The target was the ribonuclease P protein component from Candidatus Woesebacteria.

Target sequence: MALSFAHKIETPFGIEKVKKEGKIYQSENFGVAVLKRSDSGVSKFAVVVSNKISKLAVNRNRIKRAITDALRINLKKAPEGYDLVFLTKRSILIKTTEEVVKEVKSFLEKTSFNNNFK

Starting nanobody, numbered sequentially along the chain: QVQLQESGGGSVQAGGSLKLSCAASGRTSSIKSMGWFRQAPGQDREFVATIAGEVFTDYADSVKGRFTISRDNAKNTGYLQMNSLKPEDTAVYYCAAIDVFGFYDEDEYDYWGQGTQVTVSS

Predicted starting complex, target first:
Amino acid sequence: MALSFAHKIETPFGIEKVKKEGKIYQSENFGVAVLKRSDSGVSKFAVVVSNKISKLAVNRNRIKRAITDALRINLKKAPEGYDLVFLTKRSILIKTTEEVVKEVKSFLEKTSFNNNFK
Amino acid sequence: QVQLQESGGGSVQAGGSLKLSCAASGRTSSIKSMGWFRQAPGQDREFVATIAGEVFTDYADSVKGRFTISRDNAKNTGYLQMNSLKPEDTAVYYCAAIDVFGFYDEDEYDYWGQGTQVTVSS
């Protein structure tokens, strides 16, 4: 099941704002730009996979789906009131879906553990 | 605006090392990402390395393990340490910067240096 519309950053302007005003956090195979919103609604996500990582759309779509599925499964671990843009590294290409899901879960647990995004 | 000036280019033998510098001036506090790109004669400009914020780095496959990107915020300077150089690394190297997190596409970068030549002989 794909990530719901309510949890998606809807516009390129919204994604650009996070990339400009947010703070970046690093994981092994991706970075996450994070911007706190003024409301306390559900967090919203976007996943960016550059053409420079792979020219093949099938590869980029597999990665995007792996991250969005991981986010959907682990929504309860995500803090509320944030916009998050996942920016993938080249190394993610050789990772299995299971490895990507585990890494996203770990990232969300680490960030929500201390409530550091308040 | 932001101005970028590369330095440290030159000629070396294969297996050698060079360290490129990219001095930034102007409104440098707005820089979120810095990158290095290169262009060999007759080729398109290609991504080499990027640093976003202070912690996020990534590299082209052809240079991974040999090149290290870094930045010194106090000096407003980015660096590219190039080790184990090969003749195929011969190119003009360009420093680039932008005020948002962006990485691999040259079209993402707004500010560019004039380039510095690196020549690696066998």

Every structure and binding outcome described here was computed, and none was measured.

## Mutant 1: A52F and Y104S

With A52F and Y104S, predicted binding deteriorated sharply versus the starting nanobody, which remained the working design. In CDR3, Y104 had rested against the target's S50, K52, I53 and R90 and hydrogen-bonded to the backbone of its T88. A52, in CDR2, had only grazed target I24.

The mutant could not be placed on the target with confidence, so its contacts were unknown. Losing the broad tyrosine ring could have hurt, as could forcing phenylalanine into an alanine's space.

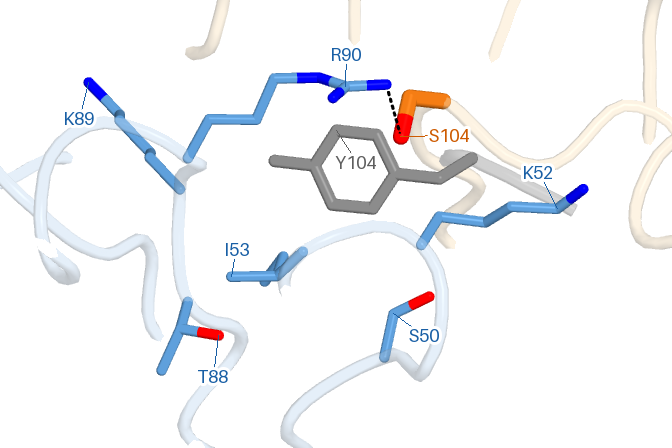
Y104S beside target S50, K52, I53 and R90, with the old side chain in gray, the new one in orange and target residues in blue. Only one of the repeated predictions is pictured each time, with dashes for its possible hydrogen bonds; the discussion ignores those that don't recur across predictions.

## Mutant 2: V100G, F101N and Y104S

When V100G, F101N and Y104S were introduced into CDR3, the predicted verdict was impaired binding. V100 had touched target E16, K19 and K20, whereas glycine hardly reached K20. F101 had lain against target K19, K23, I24 and A33. Asparagine found hydrogen bonds along the target backbone at K19, K20 and G22, but gave up the nonpolar I24 and A33. S104 kept only a faint touch on target K52.

All three swaps removed nonpolar surface, which the new polar contacts apparently could not replace.

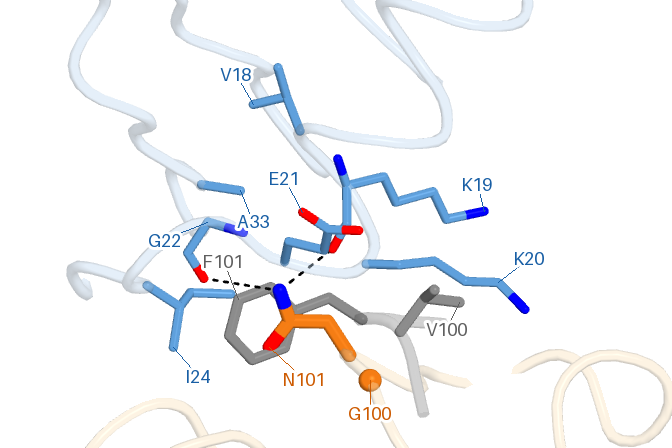
F101N and V100G with target K19, K20, G22, I24 and A33.

## Mutant 3: D58F and F103L

D58F and F103L made what was predicted to be a far poorer binder than the working design. D58, in CDR2, had sat against target K89 and R90 and hydrogen-bonded to the R90 backbone. F103, in CDR3, had covered target I24 and L87.

No reliable model of the complex emerged. Replacing a small acid with a bulky ring beside basic residues was a plausible problem, but the swaps were not separated.

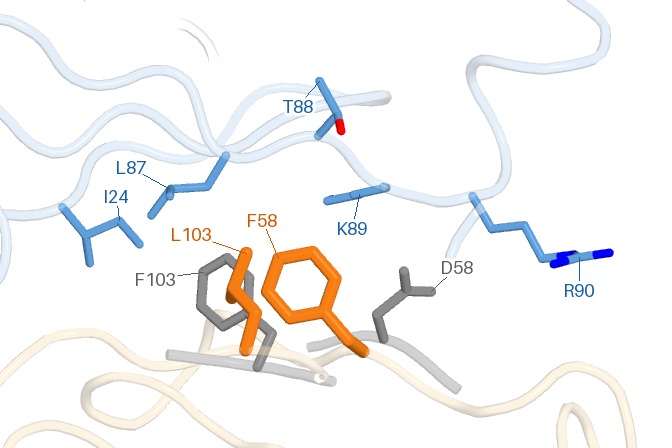
F103L and D58F with target I24, L87, K89 and R90.

## Mutant 4: F101W

As a variant of the working design, F101W was a weaker predicted binder. Tryptophan preserved the backbone-to-backbone hydrogen bond with target K19, still touched K19 and I24, and added a bond to the target's G22 backbone. However, it lost phenylalanine's contacts with target K23 and A33.

The larger ring may have fitted this patch less well. New contacts elsewhere, including a bond from binder K32 to the target's K20 backbone, did not make up the difference.

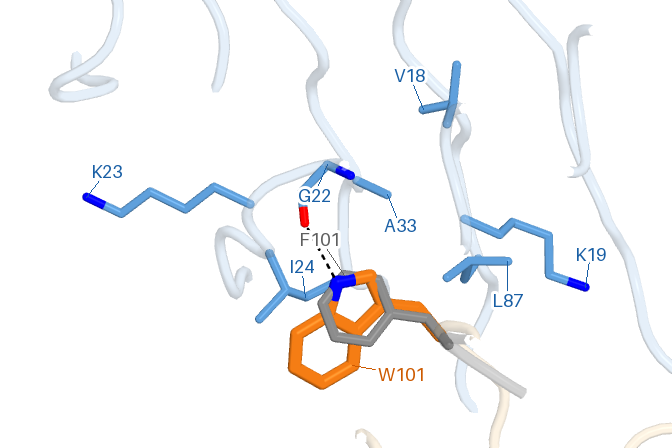
F101W with target K19, G22, K23, I24 and A33.

## Mutant 5: K32R and D99L

K32R with D99L held the predicted binding advantage over the working design. In CDR1, K32 had only skimmed target K20 and G22. Arginine, whose guanidinium group can donate hydrogen bonds in several directions, engaged the target backbone at K19, K20 and G22 and leaned on K20, E21 and I24. In CDR3, D99L gave up a salt bridge to target K20 for a marginal touch.

Binder T57 also gained a backbone hydrogen bond to target K89. Arginine's network looked like the explanation, but this pair alone could not assign the credit. Both swaps entered the working design.

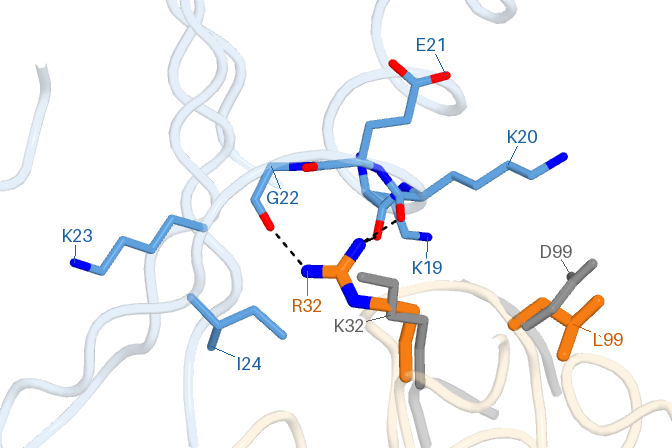
K32R and D99L with the target stretch from K19 to I24.

## Mutant 6: V55S

With V55S in CDR2, predicted binding declined versus the working design. Position 55 bonded to target Q26 through its backbone, so serine kept that link. The losses appeared elsewhere: binder R32 let go of target I24 and the K19 backbone, and binder F101 left target G31. Valine's nonpolar bulk may have helped seat the loops, though its own contacts did not explain the drop.

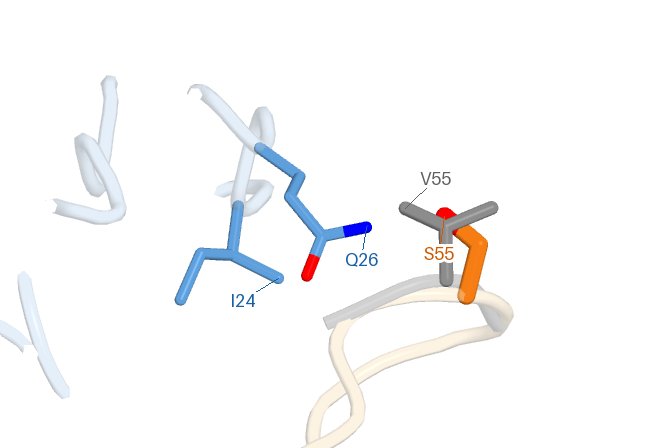
V55S with target I24 and Q26.

## Mutant 7: V55S and V100S

Once V55S and V100S went in together, the computed verdict was weaker binding. This time S55 had no lasting hold on the target, and nearby binder T57 lost its bond to target K89. S100 retained valine's contact with target K20 but not with K19, which formed a salt bridge with binder E108. Since V55S had hurt on its own, V100S could not be singled out for blame.

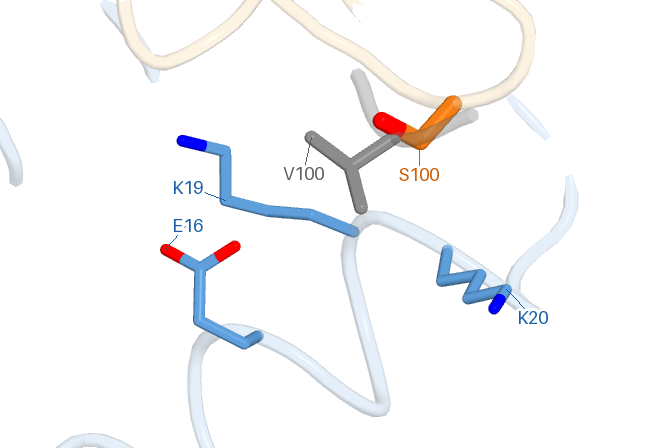
V100S with target E16, K19 and K20.

## Mutant 8: I98G, V100S and F101L

Predicted binding by the I98G, V100S and F101L mutant surpassed that of the working design. Here the S100 hydroxyl hydrogen-bonded to target E16, a natural partner for a small donor. L101 covered less of the target than phenylalanine had, but kept the backbone pairing with target K19 and the contacts with K19, I24 and L87. Binder D58 also regained its bond to the target's R90 backbone.

Position 98 made no stable target contact before or after, so any effect of glycine was presumably on the shape or flexibility of CDR3. All three swaps were carried forward, their separate contributions unknown.

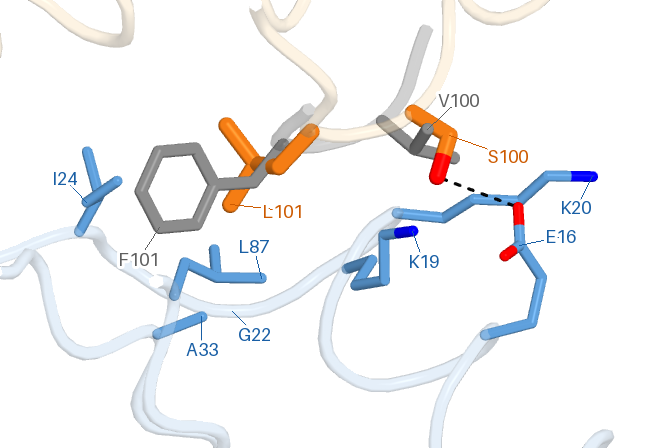
F101L and V100S with target E16, K19, K20, I24 and L87.

## Mutant 9: R32K

R32K left the binder on par with the working design in predicted binding. Lysine still lay against target K20 and bonded to the G22 backbone, but lacked arginine's bonds to the K19 and K20 backbones and its contact with E21.

This was a reason for caution about mutant 5. At least in this background, arginine's richer network was dispensable, and a long, positively charged donor seemed enough. The working design kept R32.

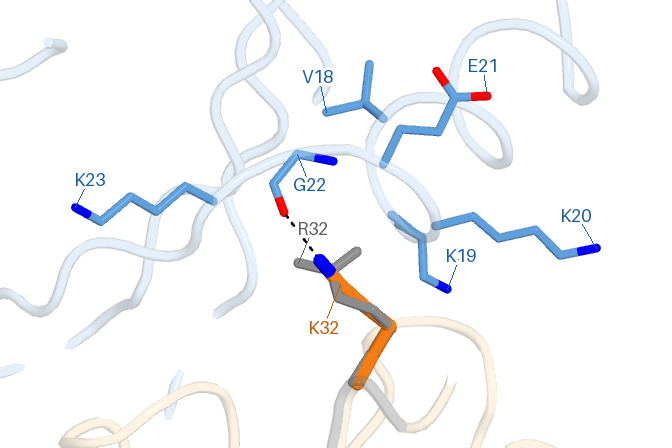
R32K with target K19, K20, E21 and G22.

## Mutant 10: L101Q

The L101Q variant of the working design was a much weaker predicted binder. Glutamine kept the backbone pairing with target K19 and still touched K19 and I24, but left target L87 and bonded to the G22 backbone. Binder R32 and Y104 also lost their bonds to the target backbone at K19 and R90, respectively.

Glutamine is close to leucine in size, so polarity was the likely trouble beside the target's nonpolar side chains. Asparagine, tryptophan and glutamine at 101 had now each bonded to target G22, always in a mutant that fared worse.

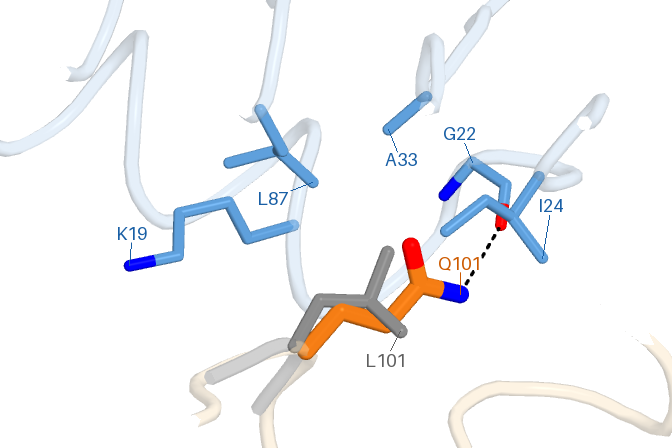
L101Q with target K19, G22, I24, A33 and L87.

## Mutant 11: V55M

V55M against the working design was a tie in predicted binding, and valine stayed. The backbone hydrogen bond to target Q26 survived, and no other contact changed. Taken with V55S, this suggested that nonpolar bulk mattered more at 55 than an exact shape.

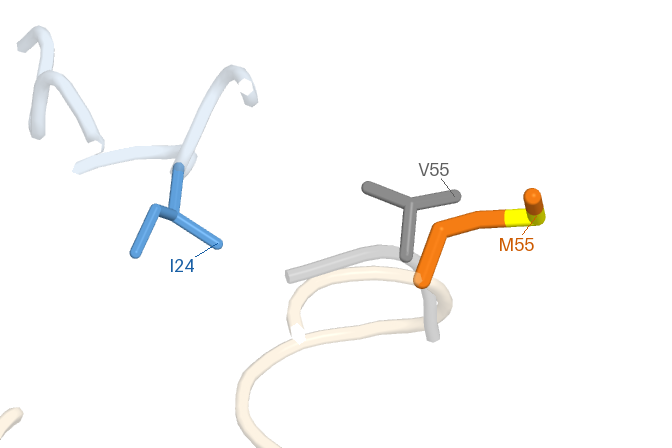
V55M with target I24.

## Mutant 12: F56N and L99Q

With F56N and L99Q, modelled binding fell below that of the working design. The ring of F56, in CDR2, had spanned target I24, G31 and K89. Asparagine still touched I24 and made hydrogen bonds to target Q26 and K89, but its binder neighbors V55 and T57 lost their backbone bonds to Q26.

Position 99 merely brushed target K20 either way. That made the missing ring and the rearranged CDR2 contacts the likelier cause, although F56N was not tested alone.

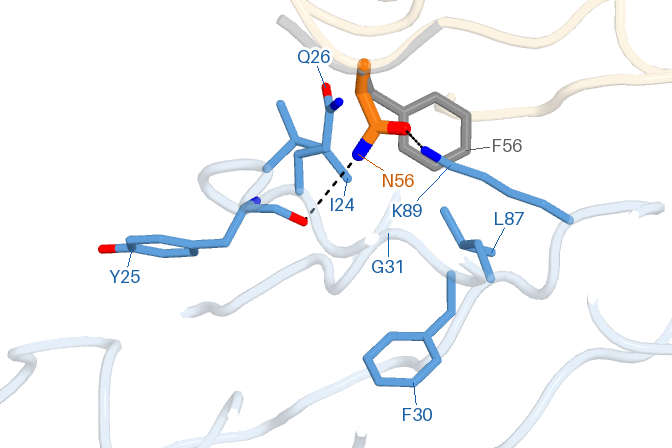
F56N with target I24, Q26, G31 and K89.

## Mutant 13: D58S

When D58S was introduced, the prediction was impaired binding. Aspartate had rested on target K89 and bonded to the R90 backbone, while serine made no persistent contact at all. With nothing else changing, this suggested that aspartate's reach, and perhaps its negative charge, suited this basic stretch of the target.

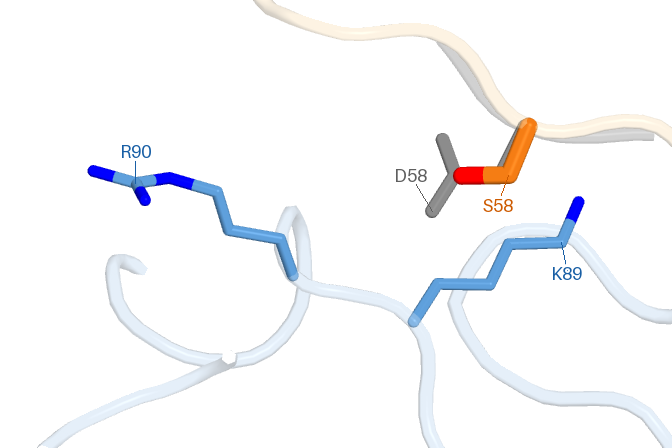
D58S with target K89 and R90.

## Mutant 14: R32L, V55A and D58T

Predicted binding by the R32L, V55A and D58T mutant trailed far behind that of the working design. Leucine at 32 still touched target K20, but its side chain could not hydrogen-bond to the backbone there. A55 lost the bond to target Q26, and T58 lost the bond to target R90 and scarcely met K89.

Binder L101 and D105 also came away from target L87 and K52, respectively. The large drop probably reflected several anchors loosening at once.

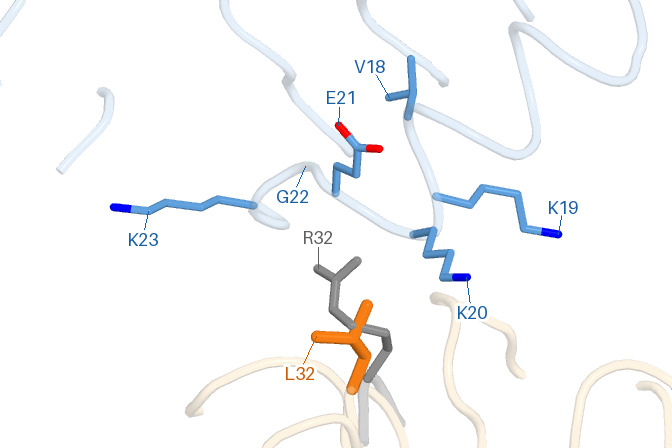
R32L with target K19, K20, E21 and G22.

## Mutant 15: F103H

F103H gave what was predicted to be a better binder than the working design. Phenylalanine had lain against target I24 and L87, whereas the smaller, more polar histidine settled against target K89. Further along CDR3, D105 gained a hydrogen bond to target S50, and E108 formed a salt bridge with target K19.

There were costs, including the bond from binder D58 to the target's R90 backbone. The benefit may have come from the loop resettling so that its acidic residues met the target more favorably. H103 joined the working design.

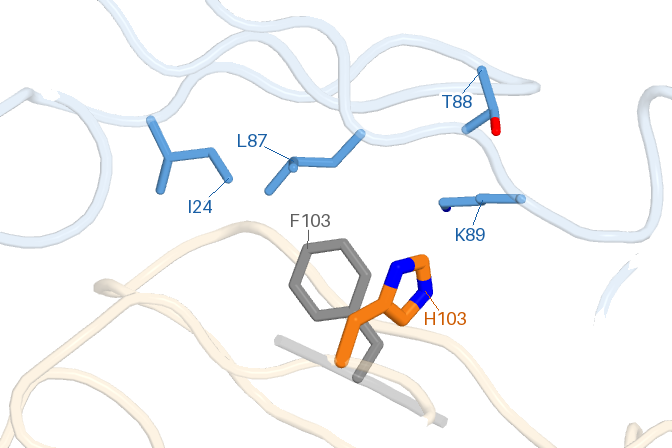
F103H with target I24, L87, T88 and K89.

## Mutant 16: V55F, L99N and L101P

As a variant of the working design, the V55F, L99N and L101P mutant was a far weaker predicted binder. F55 kept the backbone bond to target Q26 but lost valine's contact with I24, and position 99 remained at the fringe of target K20.

Proline at 101 touched target K19, I24 and L87, yet lost the backbone pairing with K19. Binder H103 also left target K89, and the E108 salt bridge disappeared. Proline has no backbone NH to donate and restricts loop shape, making it the leading suspect, though an unproven one.

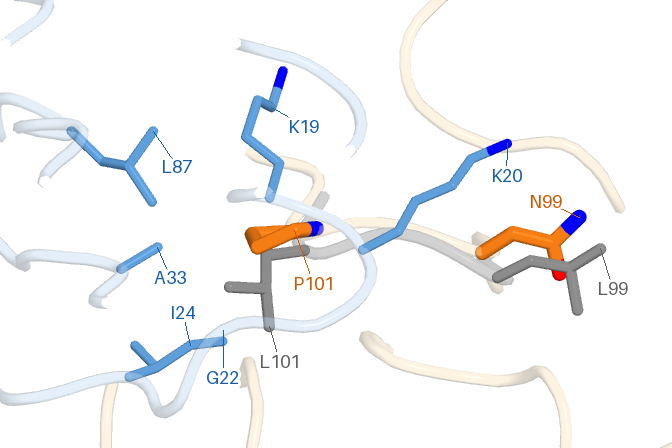
L101P and L99N with target K19, K20, I24 and L87.

## The final design

The best design overall was mutant 15, carrying K32R, I98G, D99L, V100S, F101L and F103H. It was predicted to bind far better than the starting nanobody, and its interface was modelled with confidence.

Final sequence: QVQLQESGGGSVQAGGSLKLSCAASGRTSSIRSMGWFRQAPGQDREFVATIAGEVFTDYADSVKGRFTISRDNAKNTGYLQMNSLKPEDTAVYYCAAGLSLGHYDEDEYDYWGQGTQVTVSS

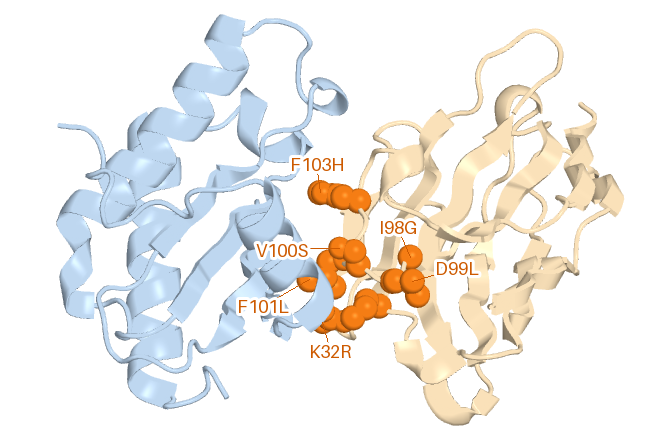
The whole final complex, with the target in pale blue, the binder in pale orange and side chains that differ from the start as orange spheres.

## What this target wants

Around the target's K19 to I24 stretch, the predictions favored a nonpolar side chain of moderate size at binder position 101, with a backbone free to pair with K19. Leucine served in the best design. Nearby, they favored arginine or lysine at binder position 32 to engage the target backbone. Binder S100 bonded to target E16, although its benefit, like those of G98 and L99, was never isolated.

Around target Q26, K89 and R90, they favored the original CDR2: valine or methionine at 55, phenylalanine at 56, the backbone bonds of T57 and aspartate at 58. In CDR3, histidine was preferred to phenylalanine at 103. The best design also kept the Y104 ring against target K52 and I53, with the acidic D105 and E108 meeting target K52 and K19, respectively.

The clearest things to avoid were glutamine or tryptophan at 101 and serine at 55 or 58. Combined swaps also argued, less directly, against proline at 101, leucine at 32 and removing the rings at 56 or 104. At 56 and 101, the predictions never favored a mutant that traded nonpolar contact for new side-chain hydrogen bonds.